The target is a nucleotidyltransferase substrate binding protein of the HI0074 family, from Bacillota, and the sequence used may be a single domain of it.

Target sequence: MKKLDNFSNCLTVLKNADFKMADNNEIYRTGVIGQFNLTFELAWKALQEVMKQHGVTDAQTGSPREILQLGYKLGFI

Starting binder sequence: SLRKTAKKIKKQYEKNGGPQSDIDSIDKVLEIIDNNDSPSDILNDLIDLILSLVSQGTPEGVIMAIITLTLANPLFIYGDDDDQ

Folding the sequences together gives this model.
Amino acid sequence: MKKLDNFSNCLTVLKNADFKMADNNEIYRTGVIGQFNLTFELAWKALQEVMKQHGVTDAQTGSPREILQLGYKLGFI
Amino acid sequence: SLRKTAKKIKKQYEKNGGPQSDIDSIDKVLEIIDNNDSPSDILNDLIDLILSLVSQGTPEGVIMAIITLTLANPLFIYGDDDDQ
Repeated sequence: MKKLDNFSNCLTVLKNADFKMADNNEIYRTGVIGQFNLTFELAWKALQEVMKQHGVTDAQTGSPREILQLGYKLGFI
Repeated sequence: SLRKTAKKIKKQYEKNGGPQSDIDSIDKVLEIIDNNDSPSDILNDLIDLILSLVSQGTPEGVIMAIITLTLANPLFIYGDDDDQ
């Protein structure tokens, strides 16, 4: 079992979520947000695994959180 | 806005001479945003793109999938405020 498989499985679960219900149900929307946070953590673990497999040990590319913070600082959000 | 953020990321990749596959992926994000009027439809299509990127099994694909997943974050999509 690899981190990429976990990430893909979590994405598939998220794909099956009822995003139309999330548009107008705040409790359901909170659940969707929670599932995204879990998927995001798995995405980071998958990135670390793939980077190690390609010999990249320097985290200069940054975490997904750092990419988001950069977008915020640049006024994207 | 999501579109503005994606355009800025695309400009950064073009300026730095990034791989064409990354630029193409950002173009697909912009197309999904332009073709859909609702957050739910945008989320569905973005998740499909993310799955396609992950299936490549490359560092480049996973990095782009994470960038796209960050853009698809429901906190951005369901928040209507550009200045949060």

All the structures and binding effects described here are predicted by computation, and none has been measured.

## Step 1: Pro59

Mutating the binder's Pro59 to Ser gives a poorer predicted binder. The proline sits early in the binder's fourth helix, against the target's Val50 and His54. With serine there, the binder can no longer be placed on the target with confidence. Proline offers a nonpolar ring and a rigid backbone, and the small, polar serine may fall short on either count. The starting design remains the parent sequence, the best so far and the base for the next mutation.

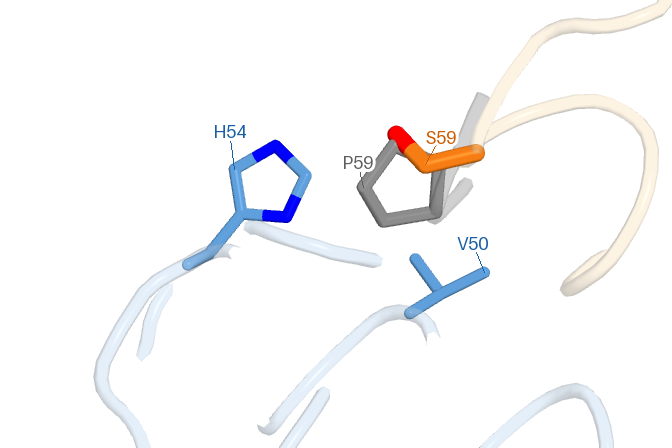
Binder Pro59 to Ser, with the old side chain in gray, the new one in orange, and the target's Val50 and His54 in blue. Dashes in these pictures mark polar contacts in a single prediction; some don't hold up in repeat predictions, and the text doesn't count them.

## Step 2: Lys4

Changing Lys4 to Arg, in the binder's first helix, makes a better predicted binder. Both side chains are positively charged, and neither keeps a steady hold on the target. Elsewhere, binder Pro59 picks up a contact with the target's Met51, but the contacts do not explain how the mutation helps. Arg4 joins the parent sequence.

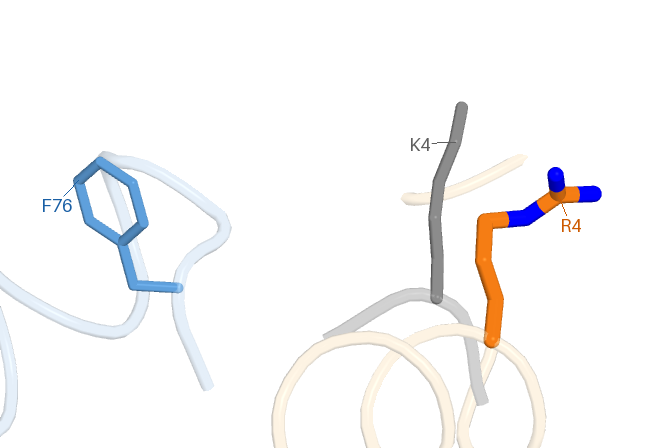
Binder Lys4 to Arg, shown with the target's Phe76.

## Step 3: Asn73

With Asn73 to Lys in the fourth helix, the design is a better predicted binder. The asparagine only grazes the target's Phe36, whereas lysine rests against it, plausibly because its long hydrocarbon stem can lie along an aromatic ring.

The binder also shifts on the target. Its Pro59 and Glu60 now meet the target's Phe76, and its Ile63 reaches the target's Ile77. In exchange, binder Leu69 leaves target Thr39, binder Pro74 leaves target Phe36, and binder Tyr78 loses its hydrogen bond to the backbone of target Phe19. The benefit may owe as much to this new seating as to the lysine's own contact. Lys73 is carried forward.

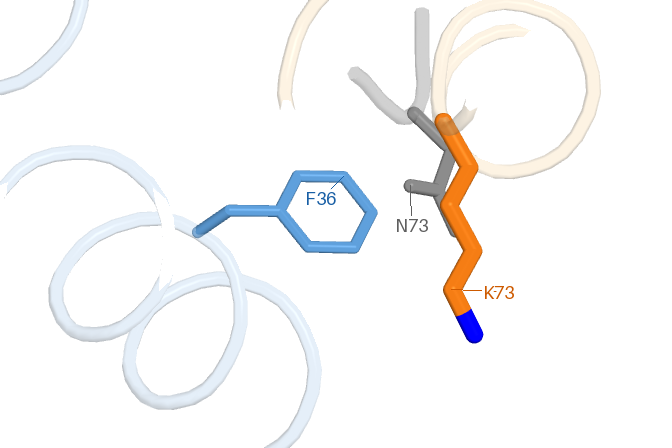
Binder Asn73 to Lys, next to the target's Phe36.

## Step 4: Val54, Thr70 and Ile77

Three binder mutations come together here: Val54 to Met, Thr70 to Leu and Ile77 to Gln. The result is a much poorer predicted binder.

In the third helix, Val54 touches the target's Leu4 and Phe7, and methionine keeps only Phe7. In the fourth, Leu70 settles against the target's Phe40 and Trp44, where threonine merely brushed Phe40, while Gln77 gives up the isoleucine's contact with target Ile33. The binder moves as well. Its Ser40 gains hydrogen bonds to target Asp23 and the Phe19 backbone, but its Leu51 and Pro59 lose contacts. This step alone cannot apportion the blame, and none of the mutations is kept.

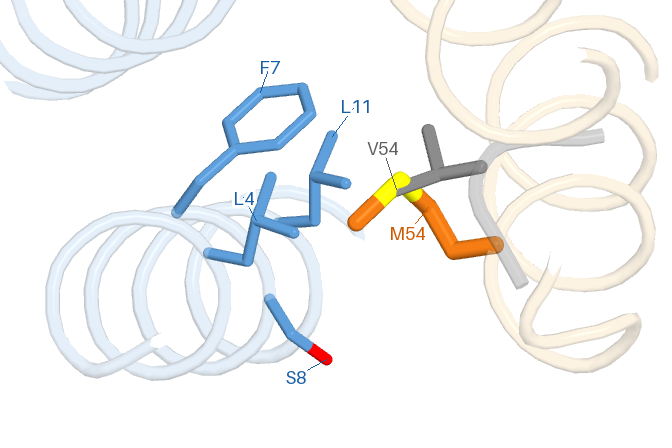
Binder Val54 to Met, with the target's Leu4, Phe7, Ser8 and Leu11.

## Step 5: Ile77

On its own, the binder's Ile77 to Gln also yields a much poorer predicted binder. Isoleucine makes a hydrophobic contact with the target's Ile33, and the polar glutamine finds no lasting partner. The neighboring binder Phe76 gains a contact with target Val32 but loses its backbone hydrogen bond to target Arg29.

Ile77 therefore seems to secure this end of the helix. Its loss could be enough to account for step 4, although that does not clear the other two mutations. The parent sequence keeps the isoleucine.

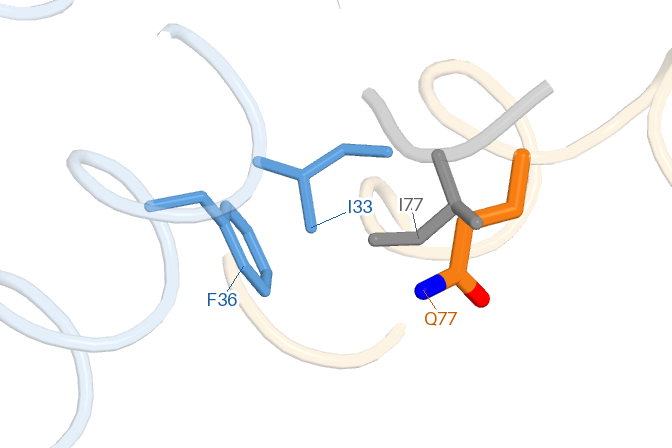
Binder Ile77 to Gln, near the target's Ile33 and Phe36.

## Step 6: Asp22

A poorer predicted binder comes from Asp22 to Ser, in the binder's second helix. The aspartate lightly touches the target's own Phe76 and Ile77, which lie in a loop, and the shorter serine has no steady contact. Farther away, binder Ile47 parts from target Phe19, and the backbone hydrogen bond from binder Phe76 to target Arg29 disappears. These indirect losses may matter more than the faint local one. The parent sequence is unchanged.

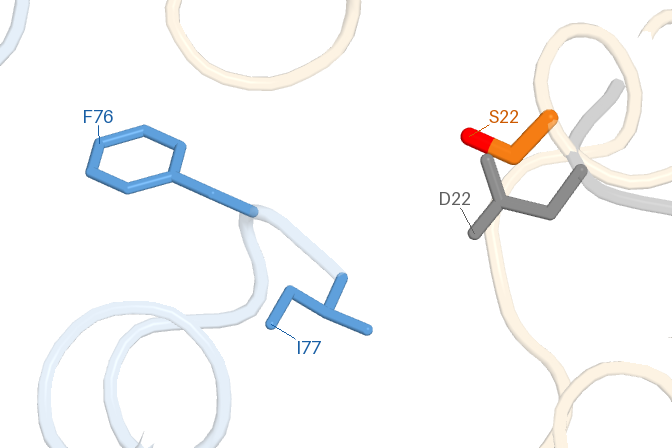
Binder Asp22 to Ser, with the target's Phe76 and Ile77.

## Step 7: Pro39

Replacing Pro39 with Val leaves the design about as good a predicted binder as before. The position is early in the binder's third helix, and neither residue engages the target. The adjacent binder Ser40 gains a contact with target Lys20, to no clear effect. The parent sequence stays as it is.

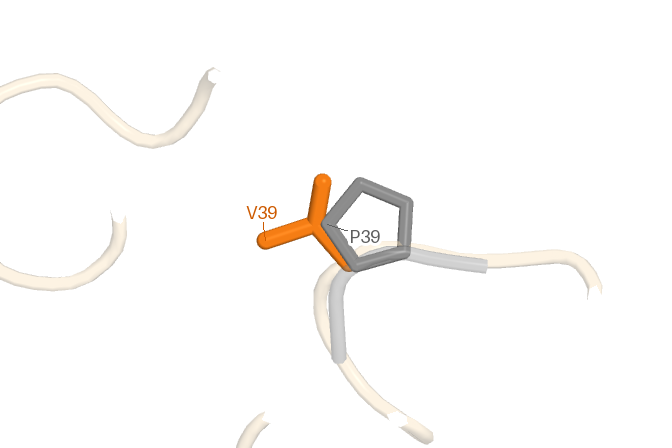
Binder Pro39 to Val, with no target residue close enough to draw.

## Step 8: Ser40, Thr70 and Phe76

Combining Ser40 to Thr, Thr70 to Phe and Phe76 to Tyr in the binder produces a far poorer predicted binder. Thr40 and Phe70 turn glancing contacts with the target's Phe19 and Phe40, respectively, into fuller ones. Binder Asn16 also reaches target Tyr72, and binder Leu69 regains target Thr39.

The visible loss is at position 76, in the fourth helix. Phenylalanine nestles among the target's Leu14, Phe19 and Phe36, with its backbone bonded to Arg29, while tyrosine keeps only the aromatic partners. Its hydroxyl may be unwelcome in this greasy spot, though the mutation is not tested alone. All three are dropped.

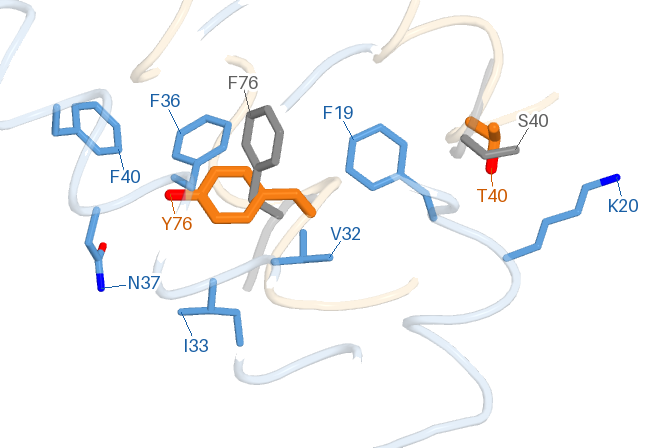
Binder Phe76 to Tyr and Ser40 to Thr, among target residues including Phe19, Lys20, Ile33 and Phe36.

## Step 9: Asp22, Pro39 and Ile63

Asp22 to Ser and Pro39 to Val return, now alongside Ile63 to Leu, and the three give a better predicted binder. Binder Ser22 skims the target's Phe76 and Ile77 as the aspartate did, and Val39 stays clear of the target.

In the fourth helix, Ile63 touches the target's Leu47 and Ile77. Leucine keeps these and adds Leu68, Gly71 and Phe76, while binder Met64 and Ile67 close in on target Ile77. Leucine branches farther from the backbone than isoleucine, which may fit this hydrophobic patch better. Since the other mutations did not help singly, Leu63 is the likeliest source of the gain, but it is never isolated. All three enter the parent sequence.

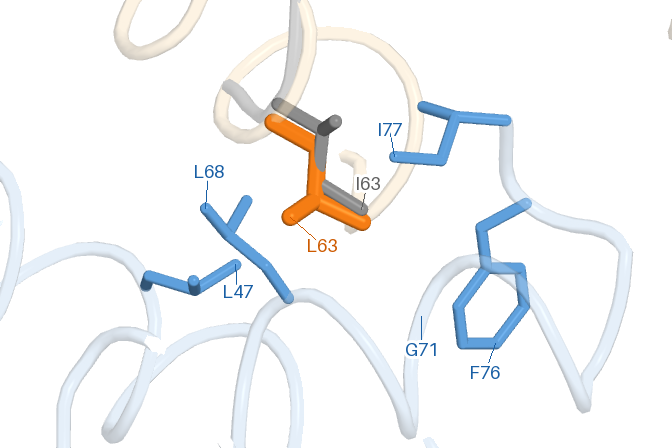
Binder Ile63 to Leu, with the target's Leu47, Leu68, Gly71, Phe76 and Ile77.

## Step 10: Gly79

Gly79 to His, in the loop after the binder's fourth helix, makes for a poorer predicted binder. Glycine sits at the fringe of the target's Asp23 and Arg29, and histidine leans on Asp23 and hydrogen bonds to it. Meanwhile, the backbone hydrogen bond to target Arg29 moves from binder Phe76 to binder Ile77. Glycine may allow a backbone shape worth more than the new bond. It stays in the parent sequence.

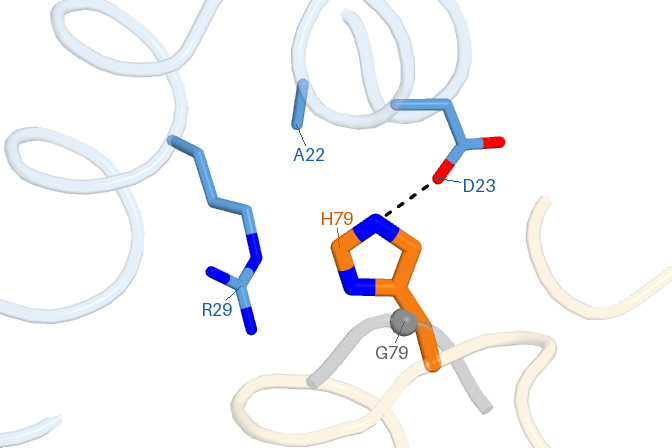
Binder Gly79 to His, beside the target's Ala22, Asp23 and Arg29.

## Step 11: Leu51

When Leu51 becomes Lys in the third helix, the design is neither a better nor a poorer predicted binder to any clear degree. Leucine lies against the target's Ser8 and Leu11. Lysine keeps Leu11 and hydrogen bonds to target Thr12, while binder Val54 slips off target Leu4. A nonpolar stem with a polar tip seems to make a roughly even trade here, and the parent sequence retains Leu51.

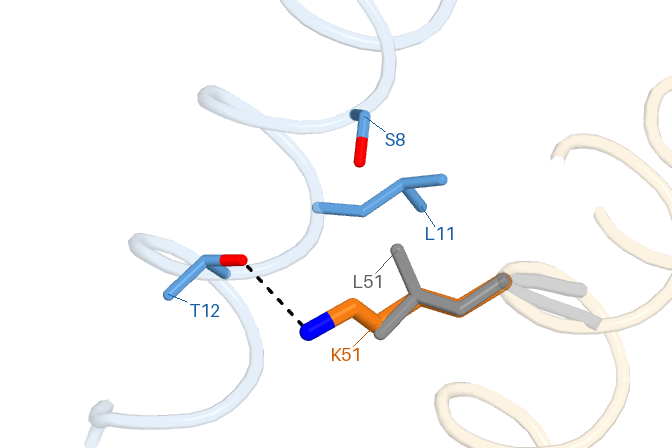
Binder Leu51 to Lys, with the target's Ser8, Leu11 and Thr12.

## Step 12: Ser40, Asp48 and Leu51

Ser40 to Trp, Asp48 to Lys and Leu51 to Phe, all in the binder's third helix, add up to a much poorer predicted binder. Trp40 trades the target's Lys20 for Phe19, and Phe51 keeps Leu11 while trading Ser8 for Thr12. Lys48 abolishes the aspartate's salt bridge with target Lys15 and puts like charges near each other.

Binder Ala65 also loses target Phe7, and binder Phe76 loses its bond to target Arg29. The charge reversal is a natural suspect, but the bulky rings could contribute too. The set is discarded.

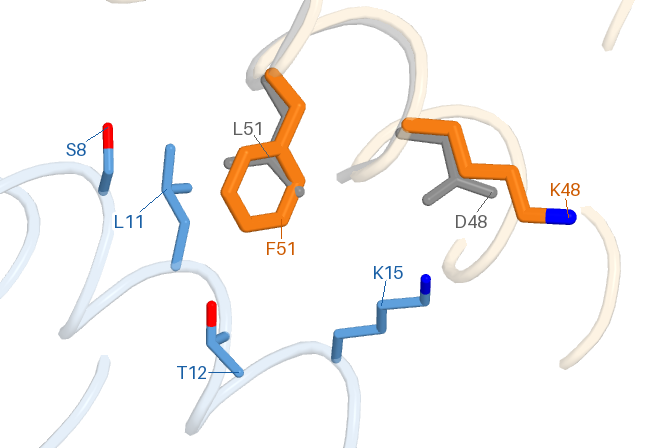
Binder Leu51 to Phe and Asp48 to Lys, with the target's Ser8, Leu11, Thr12 and Lys15.

## Step 13: Leu75

The binder's Leu75 to Gly results in a far poorer predicted binder. The leucine has only a marginal contact with target Arg29, and glycine has no steady one. Binder Asn44 and Asp48 gain contacts with target Phe19 and Lys15, but binder Ala65 loses target Phe7, and the Arg29 hydrogen bond again passes from binder Phe76 to Ile77.

So light a contact hardly explains so large a drop. Glycine tends to destabilize helices, and it may loosen the turn carrying the binder's Phe76 and Ile77. Leu75 remains.

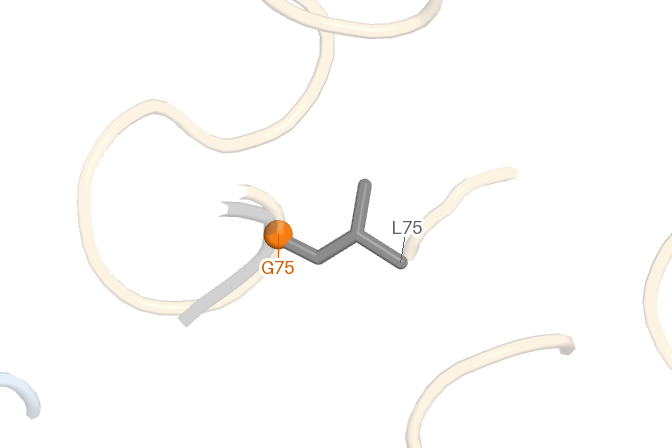
Binder Leu75 to Gly, with no target residue near enough to be shown.

## Step 14: Ile47, Met64 and Ala65

With Ile47 to Trp, Met64 to Val and Ala65 to Leu, the design becomes a much poorer predicted binder. In the parent sequence, Ile47 of the third helix fits against the target's Leu14, Lys15 and Phe19. On the fourth, Met64 touches target Ile77 and Ala65 touches target Phe7.

The mutant has no reliable placement on the target, so its contacts cannot be read. Tryptophan and leucine may overfill snug sites, and valine is less suited to a helix than methionine, but their effects cannot be separated. None is kept.

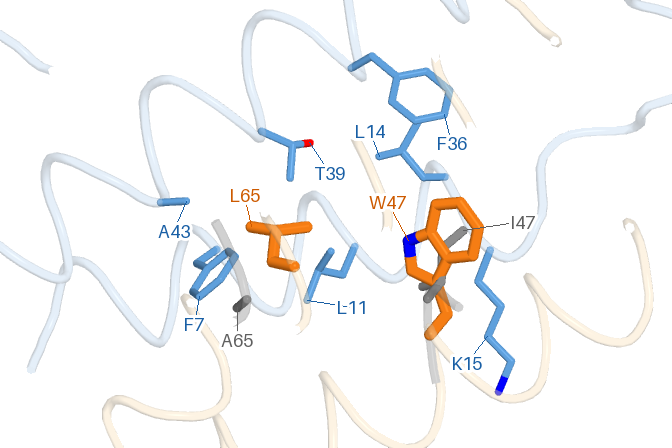
Binder Ile47 to Trp and Ala65 to Leu, with target residues including Phe7, Leu11, Leu14, Lys15 and Phe36.

## Step 15: Ile66

Swapping Ile66 for Lys gives a far poorer predicted binder. From the middle of the binder's fourth helix, isoleucine reaches into a hydrophobic patch formed by the target's Phe40, Ala43, Trp44 and Leu47. With lysine, no confident arrangement of the complex emerges. Burying a charge without a partner is costly, which probably explains why this site rejects the residue that position 51 tolerates. The parent sequence keeps Ile66.

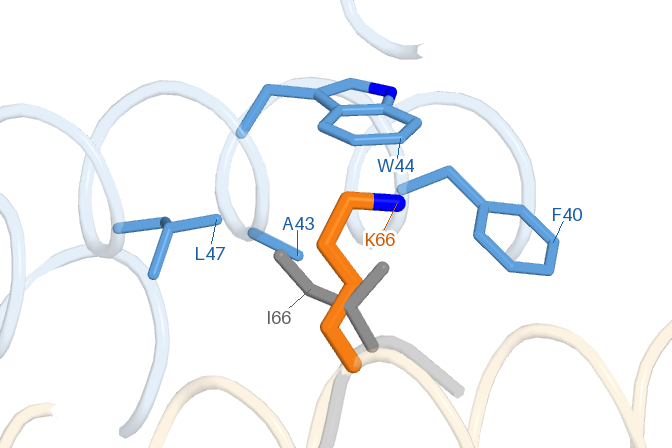
Binder Ile66 to Lys, facing the target's Phe40, Ala43, Trp44 and Leu47.

## Step 16: Ile47

Ile47 to Asp leaves a much poorer predicted binder. Of the isoleucine's target partners, Leu14, Lys15 and Phe19, aspartate holds on to Lys15 alone, and binder Ile66 also loses target Phe40. The nearby positive charge evidently does not make up for the lost hydrophobic cover. Together with step 14, this suggests a preference for a medium-sized nonpolar residue. The mutation is not kept.

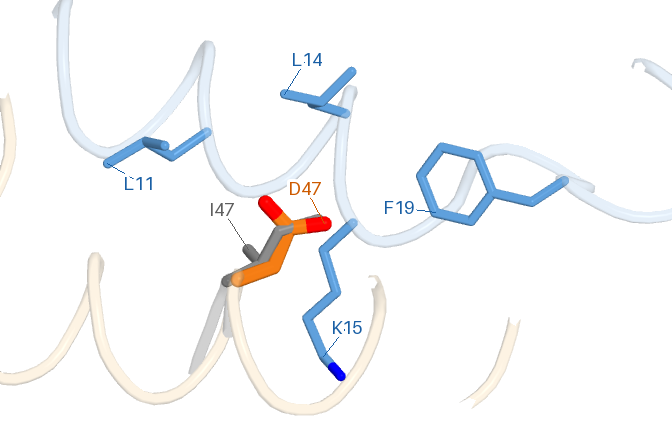
Binder Ile47 to Asp, with the target's Leu11, Leu14, Lys15 and Phe19.

## What the target wants

The best design is the one from step 9, a far better predicted binder than the start, with a confidently modelled interface. It carries Lys4 to Arg, Asp22 to Ser, Pro39 to Val, Ile63 to Leu and Asn73 to Lys.

Final binder sequence: SLRRTAKKIKKQYEKNGGPQSSIDSIDKVLEIIDNNDSVSDILNDLIDLILSLVSQGTPEGVLMAIITLTLAKPLFIYGDDDDQ

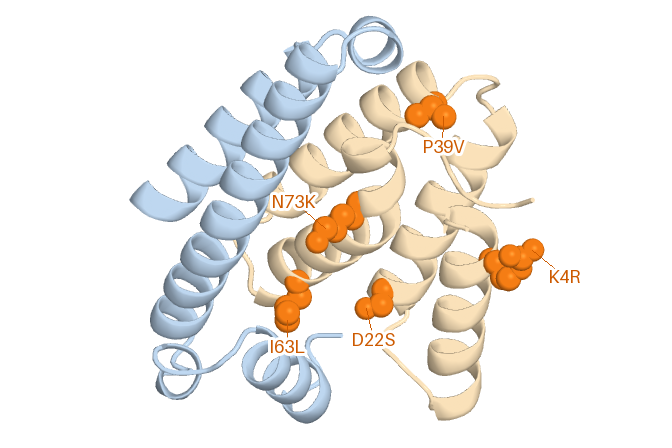
The final complex, with the target in pale blue, the binder in pale orange, and side chains that differ from the start as orange spheres.

The predictions favor a largely hydrophobic face built from the binder's third and fourth helices. Aliphatic side chains suit binder position 47 against target Leu14 and Phe19, position 66 against target Phe40 and Trp44, and position 77 against target Ile33. The best design also has Pro59 by target Val50 and His54, Leu63 reaching the target's loop, and Phe76 among target Leu14, Phe19 and Phe36, though the last two are never tested singly.

Charge appears to fit where it can find a partner or stay exposed. Binder Asp48 pairs with target Lys15, Lys73 lies against target Phe36, and position 51 accepts leucine or lysine. Arg4 is favored for reasons the contacts leave open.

The predictions argue against charged or polar replacements at binder positions 47, 59, 66 and 77, against glycine at 75 and histidine at 79, and more tentatively against extra bulk in snug sites. New contacts alone are no guarantee, since several poorer predicted binders gain some while disturbing the backbone hydrogen bond from binder Phe76 to target Arg29.